Researcher: The starting design is a nanobody against a bacterial NAD(P)-binding domain-containing protein, possibly just one domain of it. Residues are numbered sequentially along each chain, not by an antibody scheme.

Target: MDVGFVGLGNMGFPMAARLRAAGHRVVVYDTRPGVVGRAVEAGAERADSVREVADRVPTVLASLPTPQASEAVTAEVAGGTLVQRFVDLSTVGSQAAQRNSALLAERGIAALDSPVSGGVHGAE

Starting nanobody: QVQLVESGGGLVQAGGSLRLSCAASGRTFSIFGMAWFRQAPGKEREFVAAVTRSGSTEYADSVKGRFTISRDNAKNTVFLQMNSLKPEDTAVYYCAAILFPFGLSDEKWYVYWGQGTQVTVSS

Computed backbone of the complex, before any changes:
């Protein structure tokens, strides 16, 4: 399956690598070129932006350090031409998660397995 | 990195019950869907049950009504309650983690796997 992975930090990089090892096509982006290069060495494909990821694959995952990064990435994913599903694995607050889900829904993109449904985050 | 360790397997008479546990290491347990697969000698590994991170469940037809999957995110643990066991349930049971809420019965989507625990059901 073709998947995109945005955010290759301490949690994101191992998850992207595991998807690649399982035989999936993985398109990756991170603002830090060094970790992207390592993912490419493991067989991932480089993208130069979040928008490019969202234009190249139907399913995008994200693992991001802050609610602000999550919202910025979601806005770019919402403008993607191929993306149909977005799974945000980030540990963000419930307000950011709800805003992101609403934005994606306006563009017909499924926000899958949202970590919050109007209650306390963190117990997901 | 996530490590999965199964426990609770053993020998049980037909009609009996067992409860399998899968302990996950790491703070990210709650972001995964979790599943059980099993492999009998000489057979391909097959899907048993899954629970998404939001709590939705899926079961193989052969175990519906007899097995119940559940998760406890506070303890980083997933469980499989197996009732009315049959000799055909004899297998190594594997715990696995998935990042998607779809494709739950397809093992190729699972990114972490445990080492397995043996369940033997005697007639």
């Amino acid at each position: 399956m073709d998947v995109g992975f945005v955010g290759l930090g301490n949690m994101g990089f191992p998850m992207a690598a595991r998807l690649r090892a399982a035989g999936h096509r993985v398109v990756v982006y991170d603002t830090r070129p060094g970790v992207v290069g390592r993912a490419v060495e493991a067989g991932a494909e480089r993208a130069d932006s979040v928008r490019e990821v969202a234009d190249r694959v139907p399913t995008v995952l994200a693992s991001l350090p802050t609610p602000q990064a999550s919202e910025a990435v979601t806005a770019e994913v919402a403008g993607g031409t191929l993306v149909q599903r977005f799974v945000d694995l980030s540990t963000v607050g419930s307000q950011a998660a709800q805003r992101n889900s609403a934005l994606l829904a306006e563009r017909g993109i499924a926000a899958l397995d949202s970590p919050v449904s109007g209650g306390v985050h963190g117990a997901e | 990195q996530v490590q999965l360790v199964e426990s609770g397997g053993g020998l049980v008479q037909a009609g009996g019950s067992l409860r399998l546990s899968c302990a996950a290491s790491g703070r990210t347990f709650s972001i995964f869907g979790m599943a059980w697969f099993r492999q009998a000698p000489g057979k391909e590994r097959e899907f048993v049950a899954a629970v998404t991170r939001s709590g939705s469940t899926e079961y193989a037809d052969s175990v519906k009504g007899r097995f119940t999957i559940s998760r406890d995110n506070a303890k980083n643990t997933v469980f499989l309650q197996m009732n009315s066991l049959k000799p055909e349930d004899t297998a190594v049971y594997y715990c696995a983690a998935i990042l998607f809420p779809f494709g739950l019965s397809d093992e190729k989507w699972y990114v972490y796997w445990g080492q397995g625990t043996q369940v033997t059901v005697s007639s």

How does it sit?

Modeller: All structures and binding effects here are computed, and none is measured. CDR3 lies across a largely hydrophobic surface formed by the target's helix residues Met15 and Leu19, strand residues Val3, Thr59 and Leu61, and loop residues Leu89 and Leu112. CDR1 rests on the target's Met11 and Met15, while CDR2 makes polar contacts around its Asp113.

Researcher: The first round is R53S/S54A, in CDR2. Arg53 forms a salt bridge with the target's Asp113 and hydrogen bonds to the backbone of Asp88 and Asp113. Ser54 also hydrogen bonds to Asp113. What happens?

Modeller: The pair underperforms the starting design in silico. No reliable pose emerges, so the new contacts are unknown. Removing both a positive charge and a hydroxyl probably leaves the aspartate without partners, though the edits cannot be judged separately.

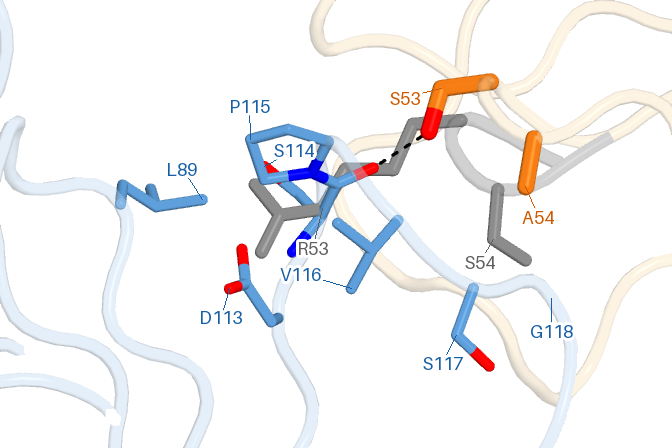
R53S/S54A near the target's Asp113 and Ser114, with old side chains in gray, new ones in orange and target residues in blue. Each close-up shows one of several predicted models, with close polar atoms joined by dashes; the description keeps to bonds found in a majority of the models.

Researcher: What about S30Y/K108R? Ser30 in CDR1 has no consistent target contact, and Lys108 in CDR3 makes a backbone hydrogen bond to the target's His24.

Modeller: This is a better predicted binder and becomes the running best. Tyr30 just reaches the target's Thr91, and Arg108 grazes Ala22 and His24. Larger side chains may extend the interface at its edges, but such light contacts don't show which edit matters.

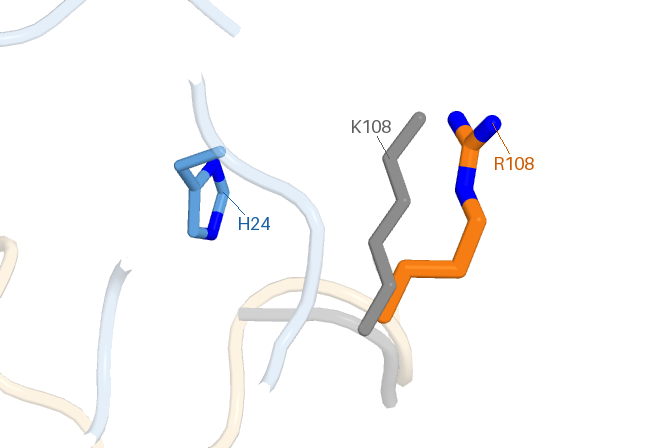
K108R beside the target's His24.

Researcher: Next is L99V in CDR3, where leucine rests against the target's Met15, Leu19 and Leu61.

Modeller: Predicted binding is essentially unchanged, so Leu99 stays. Valine contacts the target's Leu61 and Leu89. The binder's Phe100 picks up Val87 and its Val111 picks up Met15, but Phe102 loses Arg85, and the hydrogen bonds from Arg53 to Asp88 and Ser54 to Asp113 disappear. Gains and losses may cancel.

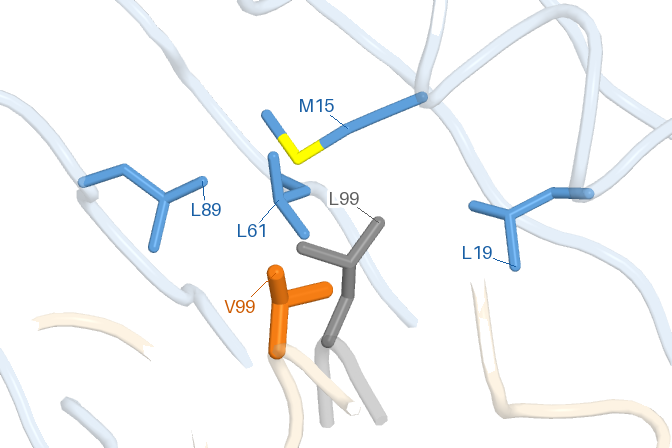
L99V among the target's Met15, Leu19, Leu61 and Leu89.

Researcher: And T52S/R108K? Thr52 in CDR2 brushes the target's Asp113, as Arg108 does Ala22 and His24.

Modeller: The combination is computed to be unfavorable and is dropped. Both new residues keep the same light contacts, while the binder's Ile31 loses the target's Met11. That explains little, and either edit could be responsible.

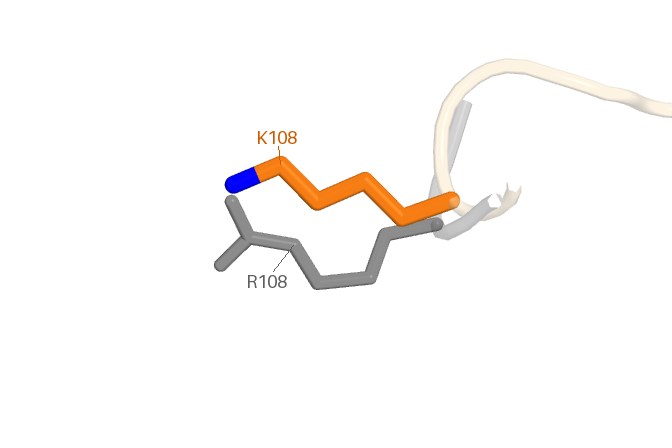
R108K, with no target residue close enough to be drawn.

Researcher: How about Y30M/S54P? Tyr30 lightly touches the target's Thr91, and Ser54 hydrogen bonds to Asp113.

Modeller: It comes out level in silico and is not kept. The pose shifts: Met30 settles against the target's Met11, Met15 and Val116, and the binder's Phe29, Phe32 and Phe100 gain hydrophobic contacts. Pro54 makes no lasting contact, Arg53 loses its bond to the target's Asp88, and Thr28 and Ile31 leave Met11. New packing seems to offset these losses.

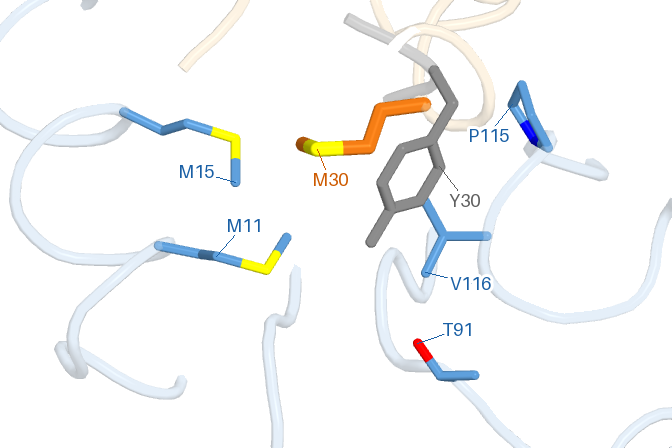
Y30M with the target's Met11, Met15, Thr91 and Val116.

Researcher: Then V111I in CDR3. Valine lies against the target's Arg18 and Leu19, with a backbone hydrogen bond to Arg18.

Modeller: The edit is computed to be neutral, and Val111 remains. Isoleucine makes the same contacts, so its extra carbon apparently finds nothing more to grip.

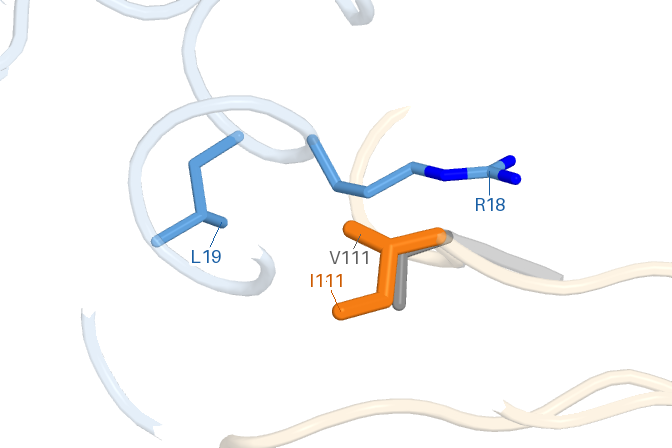
V111I beside the target's Arg18 and Leu19.

Researcher: What does I31Y do? This CDR1 isoleucine sits against the target's Met11 and Met15.

Modeller: It gives a poorer predicted binder, so Ile31 stays. Tyrosine keeps Met11 but loses Met15, and the binder's Arg53 loses its bond to the target's Asp88 backbone. The bulky ring probably fits this spot less well than an aliphatic side chain.

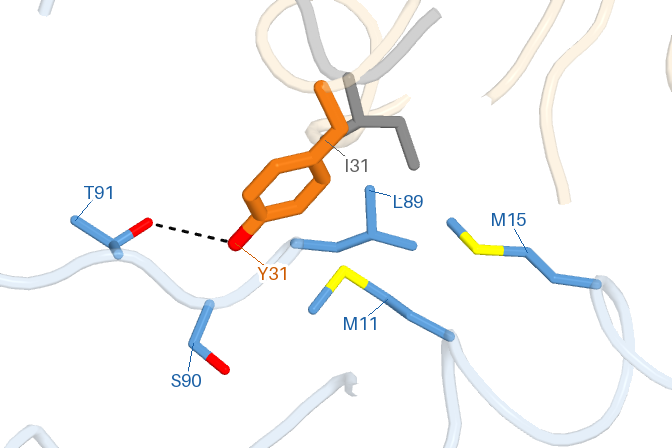
I31Y near the target's Met11, Met15 and Leu89.

Researcher: Now R53Q. Arg53 has its salt bridge to the target's Asp113, its bonds to the Asp88 and Asp113 backbone, and packing against Leu89.

Modeller: Glutamine underperforms in silico and is discarded. Its pose is too uncertain to describe. It can donate hydrogen bonds but is shorter and uncharged, which suggests that this site depends on arginine's charge, reach or both.

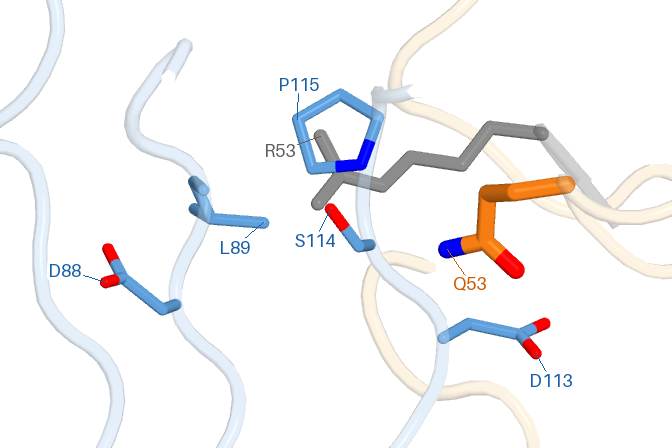
R53Q near the target's Asp88, Leu89 and Asp113.

Researcher: What of I31L/V111I? Ile31 contacts the target's Met11 and Met15, and Val111 contacts Arg18 and Leu19.

Modeller: Predicted binding hardly moves, and neither edit carries forward. Leu31 only skims the target's Met11, Met15 and Leu89, while Ile111 again reproduces valine's contacts. Both positions seem to tolerate a similar aliphatic residue.

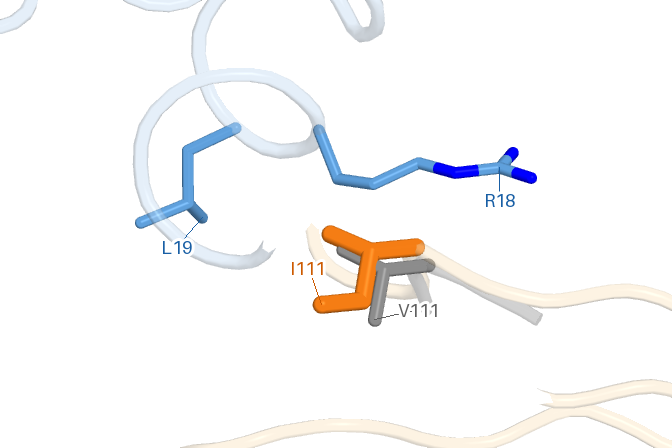
V111I against the target's Arg18 and Leu19.

Researcher: Next comes T52P/L99M. Thr52 is in faint contact with the target's Asp113, and Leu99 is against Met15, Leu19 and Leu61.

Modeller: Together they make a poorer predicted binder, with no dependable pose, and the running best stands. Proline might distort CDR2 next to Arg53, or flexible methionine might fit the hydrophobic patch less well. This round cannot distinguish the two.

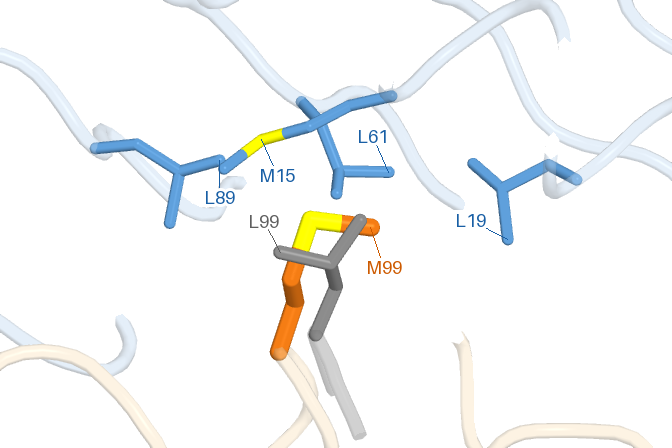
L99M with the target's Met15, Leu19, Leu61 and Leu89.

Researcher: And F100V in CDR3? The phenylalanine ring contacts the target's Val3, Leu19, Thr59 and Leu61.

Modeller: Valine outperforms it in silico by a wide margin, giving a new running best. Val100 retains only the target's Leu61, and the binder's Ile31 loses Met11, so added contact is not the explanation. Perhaps the ring crowds this surface and a smaller residue lets the loop settle.

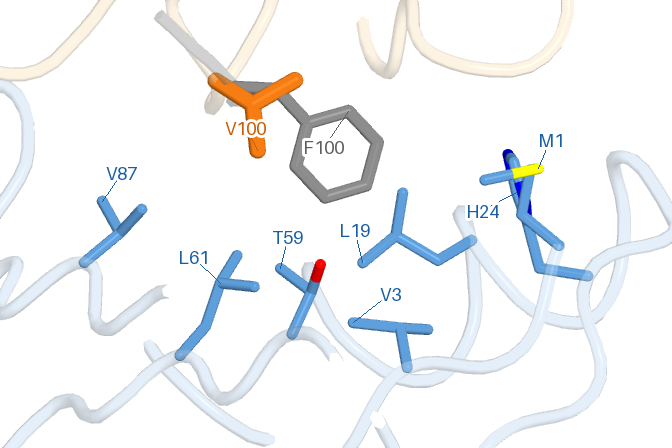
F100V amid the target's Val3, Leu19, Thr59 and Leu61.

Researcher: What about Y30T? In the running best, Tyr30 hydrogen bonds to the target's Thr91 and rests on His121.

Modeller: There is no appreciable change in silico, and Tyr30 stays. Threonine makes no consistent target contact, so the tyrosine's interactions appear dispensable in this design.

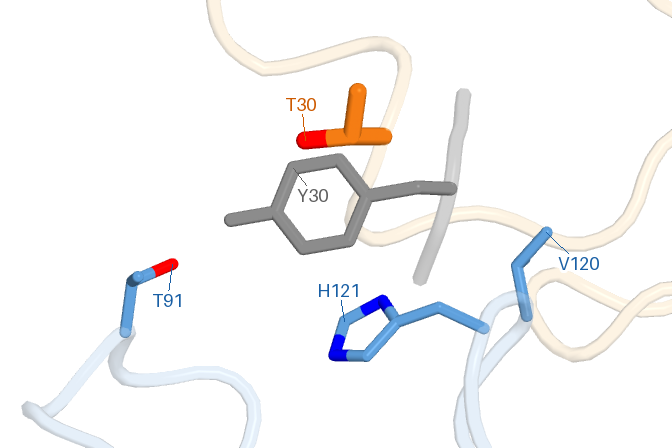
Y30T near the target's Thr91 and His121.

Researcher: L99V comes up again, now beside Val100. Here Leu99 contacts the target's Met15, Leu19, Leu61 and Leu89.

Modeller: This time it is computed to be favorable and joins the running best. Val99 gives up Met15 but keeps the three leucines. Since the same edit is neutral beside Phe100, its effect evidently depends on its neighbor. Adjacent compact, beta-branched residues may seat the loop more comfortably.

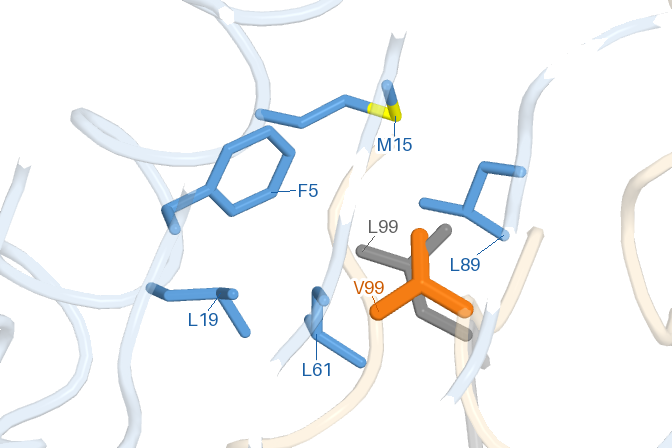
L99V among the target's Met15, Leu19, Leu61 and Leu89.

Researcher: How does T52R fare? Thr52 still only brushes the target's Asp113.

Modeller: Predicted binding is about the same, so threonine is retained. Arg52 finds no stable contact despite the nearby aspartate. A positive charge presumably helps only where it is positioned to meet its partner.

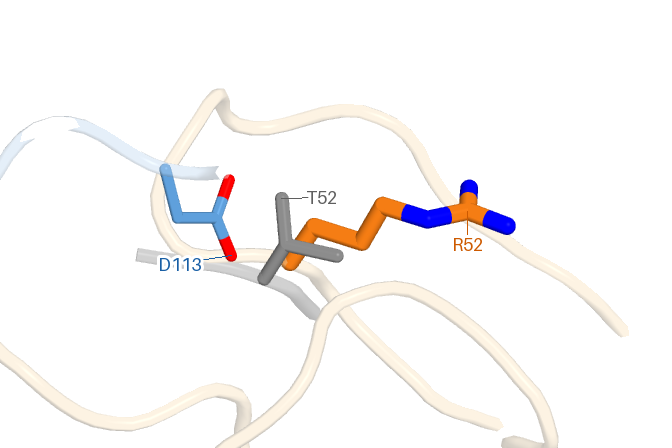
T52R near the target's Asp113.

Researcher: And F102L in CDR3, where phenylalanine lies on the target's Leu112?

Modeller: That is a far poorer predicted binder, and Phe102 stays. Leucine keeps the target's Leu112 and adds Arg85, while the binder's Arg108 loses its packing on His24. These changes hardly account for so large a drop. The flat ring may cover this surface or support the loop in a way leucine cannot.

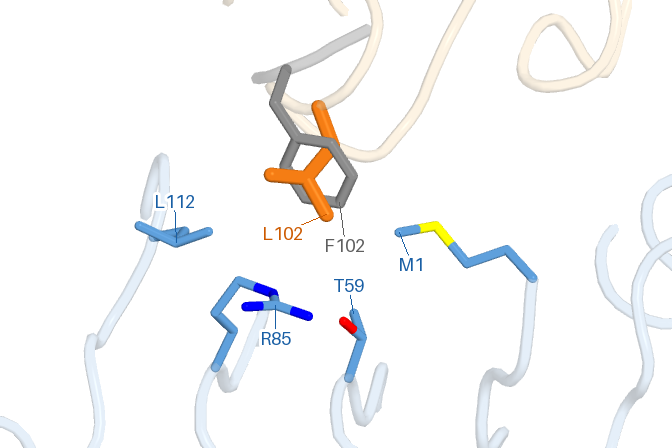
F102L beside the target's Arg85 and Leu112.

Researcher: Which design is best overall?

Modeller: The one carrying S30Y/L99V/F100V/K108R. It far outperforms the start in silico, although confidence in its predicted interface is only moderate.

Final nanobody: QVQLVESGGGLVQAGGSLRLSCAASGRTFYIFGMAWFRQAPGKEREFVAAVTRSGSTEYADSVKGRFTISRDNAKNTVFLQMNSLKPEDTAVYYCAAIVVPFGLSDERWYVYWGQGTQVTVSS

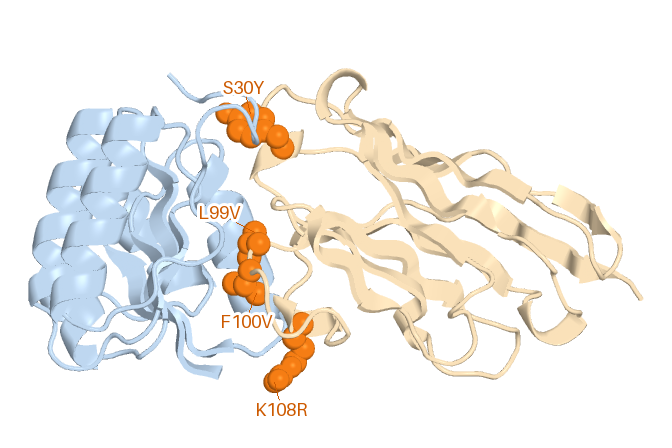
The whole final complex, with the target in pale blue, the binder in pale orange and side chains that differ from the start as orange spheres.

Researcher: So what does this target want from a binder?

Modeller: The predictions favor compact valines at binder positions 99 and 100, against the target's Leu19, Leu61 and Leu89, with an aromatic ring at 102 over Leu112. They also favor Arg53, anchored at the target's Asp113 and the Asp88 backbone. The binder's Pro101, Trp109 and Tyr112 add packing, but no round tests them.

Medium-sized aliphatic residues suit binder positions 31 and 111. Tyr30 and Arg108 help as a pair, though position 30 appears tolerant. The predictions argue against tyrosine at 31, phenylalanine at 100, leucine at 102 and losing the arginine at 53. On this surface, fit seems to matter more than how much a side chain touches.